A glutamate stood out on one helix of the L-2-amino-thiazoline-4-carboxylic acid hydrolase from Pseudomonadota, its negative charge set among valine, methionine and leucine side chains. That helix, a second helical stretch and the loop following it made up most of the site for an antibody Fv design.

Target sequence: MSTNDLEKQLARKERDWQSMIRITHDFFHAWRKSVKDKHGEAAAKEMELAFWENVGVGTGEMYLKRGGKPEDLEQIAFTMQRASDVMGETAHMNKDGKDVLVVHTACPWMDSFRAAGLPNQCGEGCDRWFQVAAQTISPKVRVVTESQLPRGGDTCTRRFTLIG

Starting Fv: VH: EVQLVESGGGVVQPGGSLRLSCAASGFTFSSYFMSWIRQAPGKGLEWVSGISNIYDVPYYRDSVKGRFTISRDNSRKTLYLQMNSLRAEDTAVYYCARALRGTGGRFSAGYWGQGTTVTVSS VL: DIVMTQTPLSLPVTPGEPASISCRSNQDLLSVSGNNLLEWYLQKPGQSPRLLIYKASKRASGVPDRFSGSGAGTDFTLRISRVEAEDVGVYYCMQPLYRPPTFGQGTKVDIK

Predicted structure:
Amino acid sequence: MSTNDLEKQLARKERDWQSMIRITHDFFHAWRKSVKDKHGEAAAKEMELAFWENVGVGTGEMYLKRGGKPEDLEQIAFTMQRASDVMGETAHMNKDGKDVLVVHTACPWMDSFRAAGLPNQCGEGCDRWFQVAAQTISPKVRVVTESQLPRGGDTCTRRFTLIG
Amino acid sequence: EVQLVESGGGVVQPGGSLRLSCAASGFTFSSYFMSWIRQAPGKGLEWVSGISNIYDVPYYRDSVKGRFTISRDNSRKTLYLQMNSLRAEDTAVYYCARALRGTGGRFSAGYWGQGTTVTVSS
Amino acid sequence: DIVMTQTPLSLPVTPGEPASISCRSNQDLLSVSGNNLLEWYLQKPGQSPRLLIYKASKRASGVPDRFSGSGAGTDFTLRISRVEAEDVGVYYCMQPLYRPPTFGQGTKVDIK
Repeated sequence: MSTNDLEKQLARKERDWQSMIRITHDFFHAWRKSVKDKHGEAAAKEMELAFWENVGVGTGEMYLKRGGKPEDLEQIAFTMQRASDVMGETAHMNKDGKDVLVVHTACPWMDSFRAAGLPNQCGEGCDRWFQVAAQTISPKVRVVTESQLPRGGDTCTRRFTLIG
Repeated sequence: EVQLVESGGGVVQPGGSLRLSCAASGFTFSSYFMSWIRQAPGKGLEWVSGISNIYDVPYYRDSVKGRFTISRDNSRKTLYLQMNSLRAEDTAVYYCARALRGTGGRFSAGYWGQGTTVTVSS
Repeated sequence: DIVMTQTPLSLPVTPGEPASISCRSNQDLLSVSGNNLLEWYLQKPGQSPRLLIYKASKRASGVPDRFSGSGAGTDFTLRISRVEAEDVGVYYCMQPLYRPPTFGQGTKVDIK
């Protein structure tokens, strides 16, 4: 296989990946709109948060199924950062003493929420995902959001701490 | 109608083993978190073990970790509890329980079986 | 493990009168979703337990409306507005939020 053939294959897979990210956002926003249209905005918001809670449980259980350690903050935060990478979100980890930070510097959810007529409203669902995934892994792991891009911050920053 | 029927209880000596089964019907078994809850004679209720429906992740109270193994067979609609290295304090009625639907009901016991009795004595 | 403390442990009642059972947790039971995750169960003599109340205040299917739950955070109450003879048994509170889920000690409700 020539170098040119490998480069063409890589380019196609990157286009497919970007398409899947967009399709995933389209699925979420189409569903949310369906709830809003039938039951109103208050119900849509309630169900949006329940959606991210269910995703959070799935994330936490997959971590445990793969042998993840319940009190290893670096491993837990890395799992969250990897999930973000797969979704085309720009994130990294920082250590702060015993705590670990997951930091997003750019996020396509801001763009897709704006396009859905919900500018700056992506943060609460994202927070719920982090919090529920951590709680599912261990009740001793707490996640606190310190800043959010949709609220004018330079980043979305989540701090993972061990309690007790 | 939701039905949970436990079996496999009995009398065993300390250090022995038993395997409990819970036959489920009247609901989509693979869609629910399932639990074992026990009650020692004259005592209160104690959660023992649970298993998730998403990835079959097992959960145990500390006193049974390493001795008990929870599992499920979704094709047979059956929940199991393999109990090894049994001790006198494991003597109880063991109930099979199904969770409620929805967020925050995972460890709930919305439906209960009639229980099966395990007696550990010399 | 989260400790659930019920008061009283024994509650003699007169049919037709109200009754209350308290449950206190040593940990806040407010979930990240905004629900107080506290449940009440009844075990009638010789029977399996039955769920009465979930999310602190919601009645399970088929539970009579004389049963009501209230409270938030760490302090919760089960109230029976008019006790009936069939209400005798042991009542348990339980928290399903933290692992392991834990029950209170039980409150035995009996006719005087």

All structures and binding effects here were predicted, and none was measured. H: and L: mark the binder's heavy and light chains, numbered sequentially rather than by an antibody scheme. Unprefixed residues, such as that glutamate, E61, belong to the target. Each trial made one replacement in the incumbent, the best design up to that point.

## Trial 1: L:S33L

L:S33L, in CDR-L1, ranked better than the starting design and became the incumbent. The starting Fv could not be placed reliably on the target, so the serine had no contacts to compare. The leucine lay against E53 and R128, one from each helical stretch. Both are charged at the tip but have hydrocarbon stems, which plausibly offered leucine a surface to rest on.

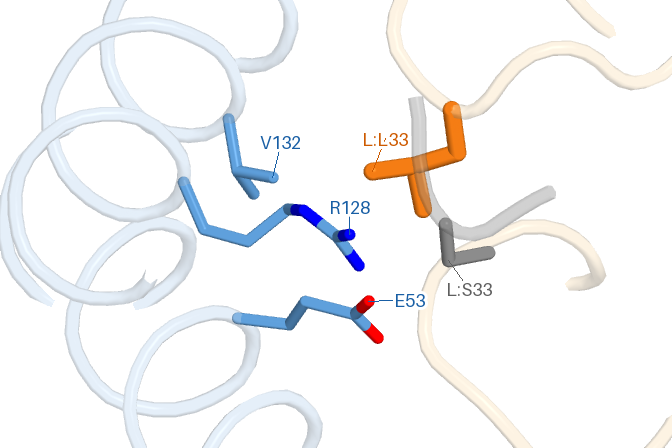
L:S33L is shown with the old side chain in gray, the new one in orange, and target residues E53, R128 and V132 in blue. These views use one predicted model apiece and draw its polar contacts as dashes; some don't hold up in repeat predictions, and the text doesn't count them.

## Trial 2: L:P96F

Predicted affinity rose with L:P96F in CDR-L3, and the replacement was kept. Neither residue touched the target consistently, although H:T103 gained packing against N54. The effect was probably indirect: exchanging a rigid proline for a large aromatic residue may have changed how the light and heavy loops sat together.

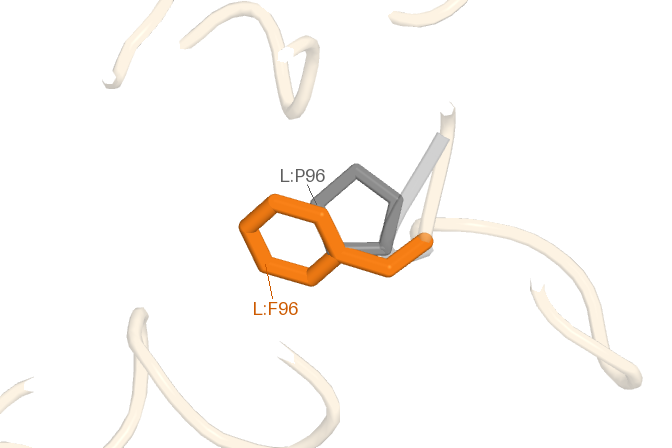
L:P96F is shown with no target residue near enough to be drawn.

## Trial 3: L:Y98L

L:Y98L, also in CDR-L3, brought a large predicted loss and was dropped. Leucine still met P139 in the target's loop, as tyrosine had. Elsewhere, H:I54 lost its packing against V57, and L:V32 lost both its packing and its backbone hydrogen bond with Q135, while H:T103 gained a hydrogen bond to N54. These scattered changes suggested that the aromatic ring helped seat the whole Fv.

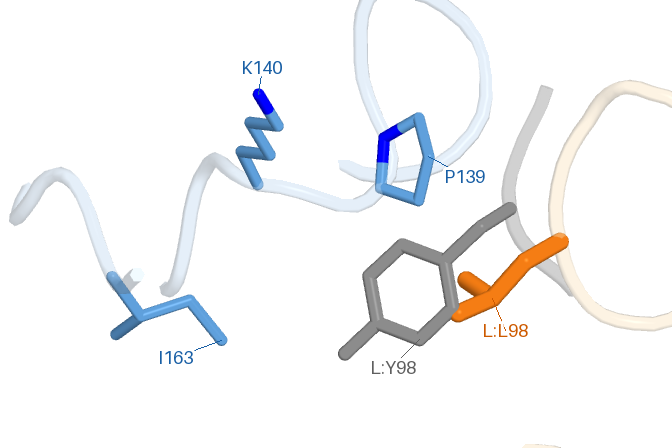
L:Y98L is shown beside target residues P139, K140 and I163.

## Trial 4: L:V32S

L:V32S in CDR-L1 left the ranking essentially unchanged, so the incumbent kept its valine. Valine had packed against Q131 and Q135 and made a backbone hydrogen bond to Q135. Serine gave up the packing but still hydrogen-bonded to Q135. This glutamine-rich patch apparently accepted either a small polar or a small nonpolar partner.

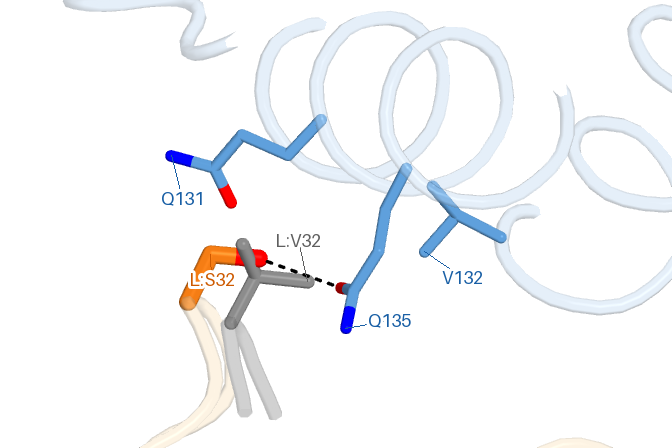
L:V32S is shown with target residues Q131, V132 and Q135.

## Trial 5: H:R106G

The calculation strongly disfavored H:R106G in CDR-H3, and the arginine stayed. It had packed against V57 and E61 and formed a salt bridge with E61, whereas glycine made no lasting contact. Arginine seemed well matched to this helix, offering a long stem to the valine and a positive tip to the glutamate. Glycine removed both and may also have loosened the loop.

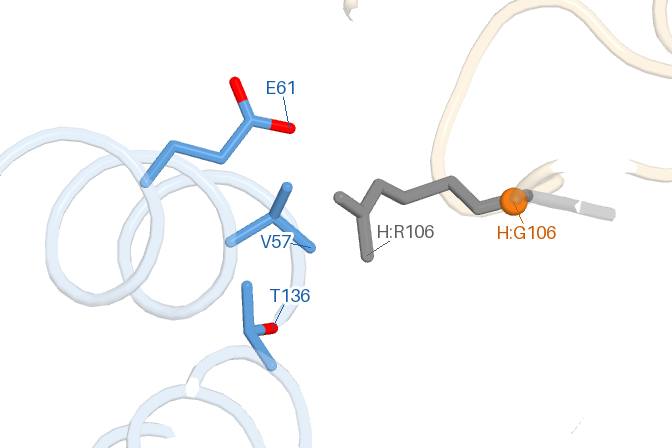
H:R106G is shown with target residues V57, E61 and T136.

## Trial 6: L:Y98I

L:Y98I ranked worse than the incumbent and was not kept, though the setback was smaller than with leucine. Isoleucine preserved the contact with P139, but the packing of H:I54 against V57 and the backbone hydrogen bond from L:V32 to Q135 disappeared again. With two aliphatic residues falling short, hydrophobicity alone looked insufficient here. Whether tyrosine's ring, length or hydroxyl mattered most remained unresolved.

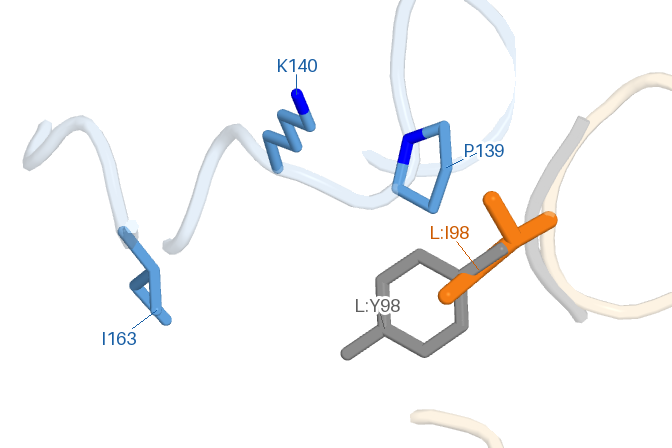
L:Y98I is shown beside target residues P139, K140 and I163.

## Trial 7: H:T103V

H:T103V in CDR-H3 gave a predicted gain and was carried forward. Threonine and valine both lay against E53, N54 and V57, so new partners did not explain the result. The two are nearly the same shape, with a methyl in valine replacing threonine's hydroxyl. A fully nonpolar side chain probably suited the surface beside V57 and cost less to remove from water.

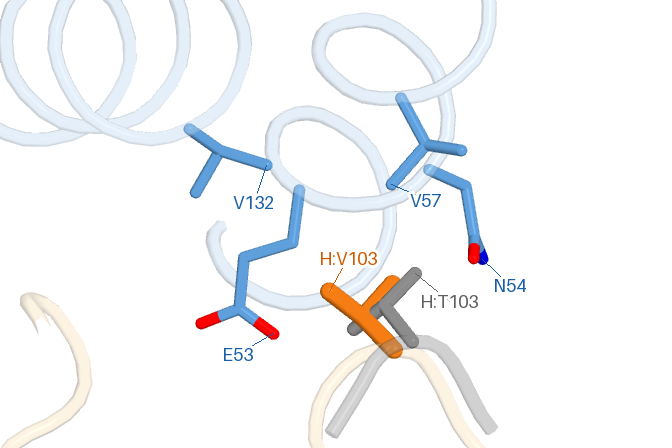
H:T103V is shown with target residues E53, N54, V57 and V132.

## Trial 8: H:S52H

Predicted affinity fell sharply with H:S52H in CDR-H2, leaving the incumbent in place. Serine had hydrogen-bonded to E61, and with histidine the Fv no longer had a dependable modelled position. Histidine can form hydrogen bonds too, so the likelier problem was fitting a ring where a small hydroxyl had been, although no specific clash could be established.

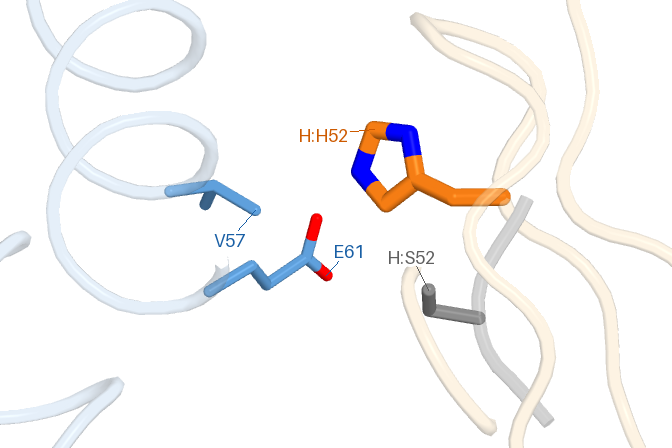
H:S52H is shown with target residues V57 and E61.

## Trial 9: L:L97I

L:L97I in CDR-L3 was disfavored by the calculation and set aside. Leucine had rested against P139, while isoleucine only grazed it. The two are the same size, but isoleucine branches nearer the backbone, which probably withdrew bulk from the spot where it met the proline ring.

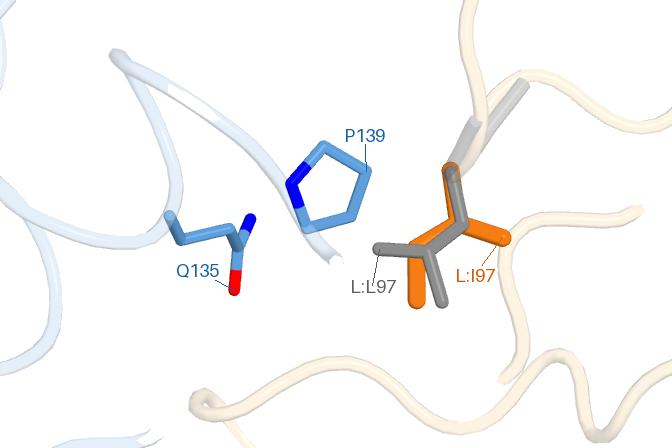
L:L97I is shown with target residues Q135 and P139.

## Trial 10: H:R106G

Repeated on the incumbent that now carried H:V103, H:R106G again ranked far worse and was discarded. The salt bridge to E61 and the packing against V57 vanished, and H:Y59 lost its hydrogen bond to E61. Other contacts appeared: H:S52 packed against E61, H:Y55 made a backbone hydrogen bond to it, and L:L33 reached V132. These apparently could not make up for the arginine.

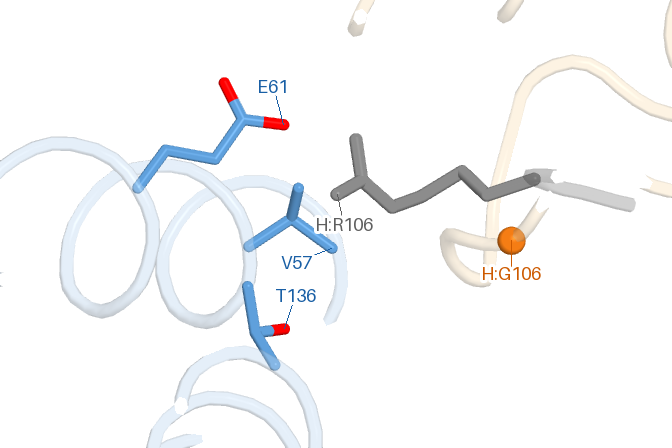
H:R106G is shown near target residues V57, E61 and T136.

## Trial 11: L:S31D

The calculation favored L:S31D in CDR-L1, and this design became the incumbent. Serine and aspartate both only brushed Q135, so the contacts did not explain the gain. Aspartate might have steadied the loop or improved longer-range electrostatics, but both ideas were conjecture.

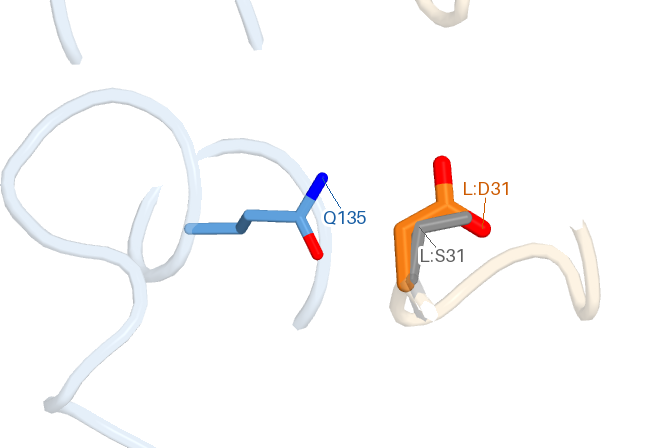
L:S31D is shown beside target residue Q135.

## Trial 12: L:R99S

A large predicted loss followed L:R99S in CDR-L3, and the incumbent stood. Arginine had hydrogen-bonded to the backbone of T136 and I137, where the helix gave way to a loop. Helix ends of this kind expose carbonyl oxygens that suit a positively charged donor. Serine, presumably too short, held no steady contact. H:Y59 also lost its hydrogen bond to E61 and its packing against L64, and H:R106 stopped packing against E61.

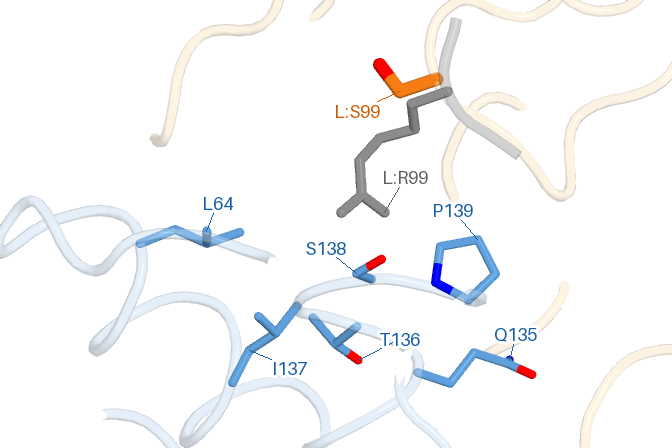
L:R99S is shown with target residues L64 and Q135 through P139.

## Trial 13: L:R99L

L:R99L also ranked far worse and was rejected. Leucine offered more bulk than serine, but its side chain could not donate hydrogen bonds to T136 or I137, and it found no other stable partner. Packing was also lost between H:R106 and E61 and between L:V32 and V132. Nonpolar bulk appeared to be no substitute at this helix end.

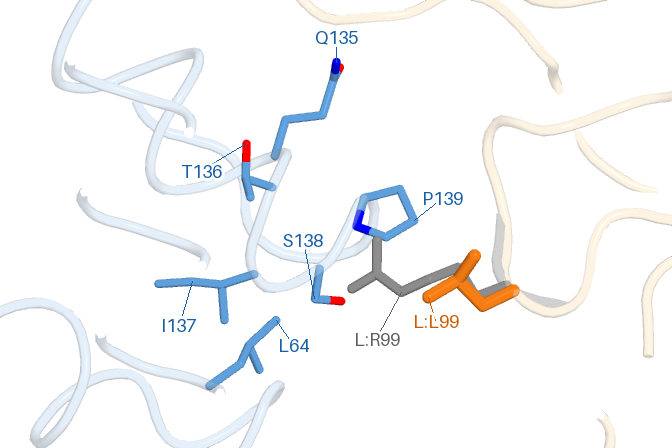
L:R99L is shown with target residues including T136, I137 and L64.

## Trial 14: L:R99Q

With L:R99Q, predicted affinity fell steeply, so arginine was retained. Glutamine can donate hydrogen bonds, yet it did not keep those to T136 and I137 or settle anywhere else on the target. H:Y59 lost its bond to E61, and H:R106 lost its packing against V57 and E61. Polarity alone seemed inadequate without arginine's reach, charge or multiple donors.

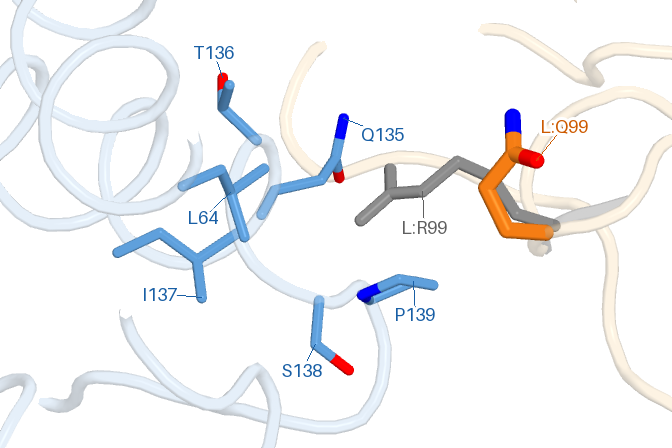
L:R99Q is shown beside target residues L64 and Q135 through P139.

## Trial 15: L:R99G

L:R99G was heavily disfavored by the calculation and was not adopted. The bonds to T136 and I137 went, along with the packing of H:R106 against E61 and of L:V32 against V132, although L:D31 gained packing against Q135. Since small, nonpolar and polar replacements all fared badly, the simplest reading was that the absence of arginine caused the loss in each case.

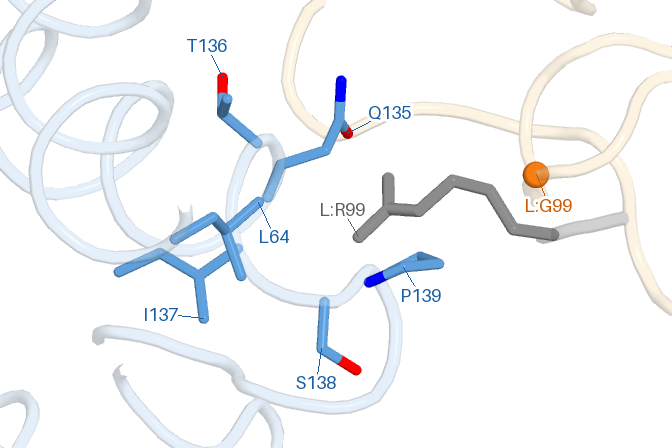
L:R99G is shown with target residues including T136, I137 and Q135.

The best design was the one from trial 11, which carried L:S31D, L:S33L, L:P96F and H:T103V. It ranked far better than the start and had a confidently predicted interface.

Final Fv: VH: EVQLVESGGGVVQPGGSLRLSCAASGFTFSSYFMSWIRQAPGKGLEWVSGISNIYDVPYYRDSVKGRFTISRDNSRKTLYLQMNSLRAEDTAVYYCARALRGVGGRFSAGYWGQGTTVTVSS VL: DIVMTQTPLSLPVTPGEPASISCRSNQDLLDVLGNNLLEWYLQKPGQSPRLLIYKASKRASGVPDRFSGSGAGTDFTLRISRVEAEDVGVYYCMQFLYRPPTFGQGTKVDIK

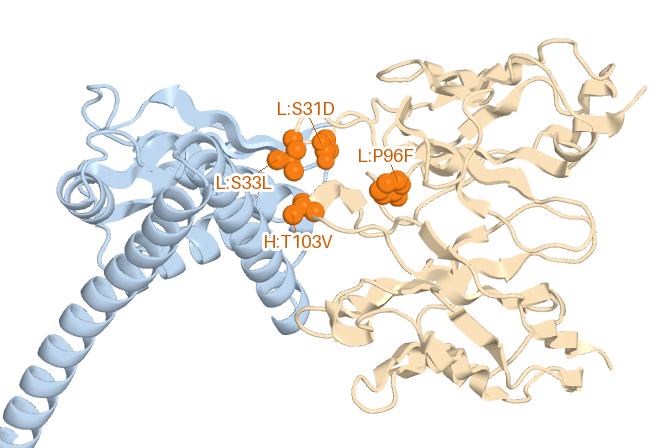
The whole final complex is shown with the target in pale blue, the binder in pale orange, and the side chains that differ from the start as orange spheres.

Against this target, the predictions favored a binder with two arginine anchors: H:R106 pairing with E61 while covering V57, and H-bond donor L:R99 reaching the backbone of T136 and I137. Around E61 they favored the small hydroxyl side chain of H:S52. In the final model, H:Y59 added another hydrogen bond to E61, and H:I54, H:Y55 and H:V57 packed along the same helix, though those four positions were never varied.

Beside the anchors, the predictions favored closely fitted packing: valine at H:103 against E53 and V57, leucine at L:33 against E53 and R128, and leucine at L:97 with tyrosine at L:98 against P139. Phenylalanine at L:96 and aspartate at L:31 were preferred for reasons the contacts left unclear, and L:32 tolerated valine or serine. The changes to avoid, by these calculations, were removing either arginine, putting a bulky histidine at H:52, moving the branch point at L:97, and trading the tyrosine at L:98 for an aliphatic side chain.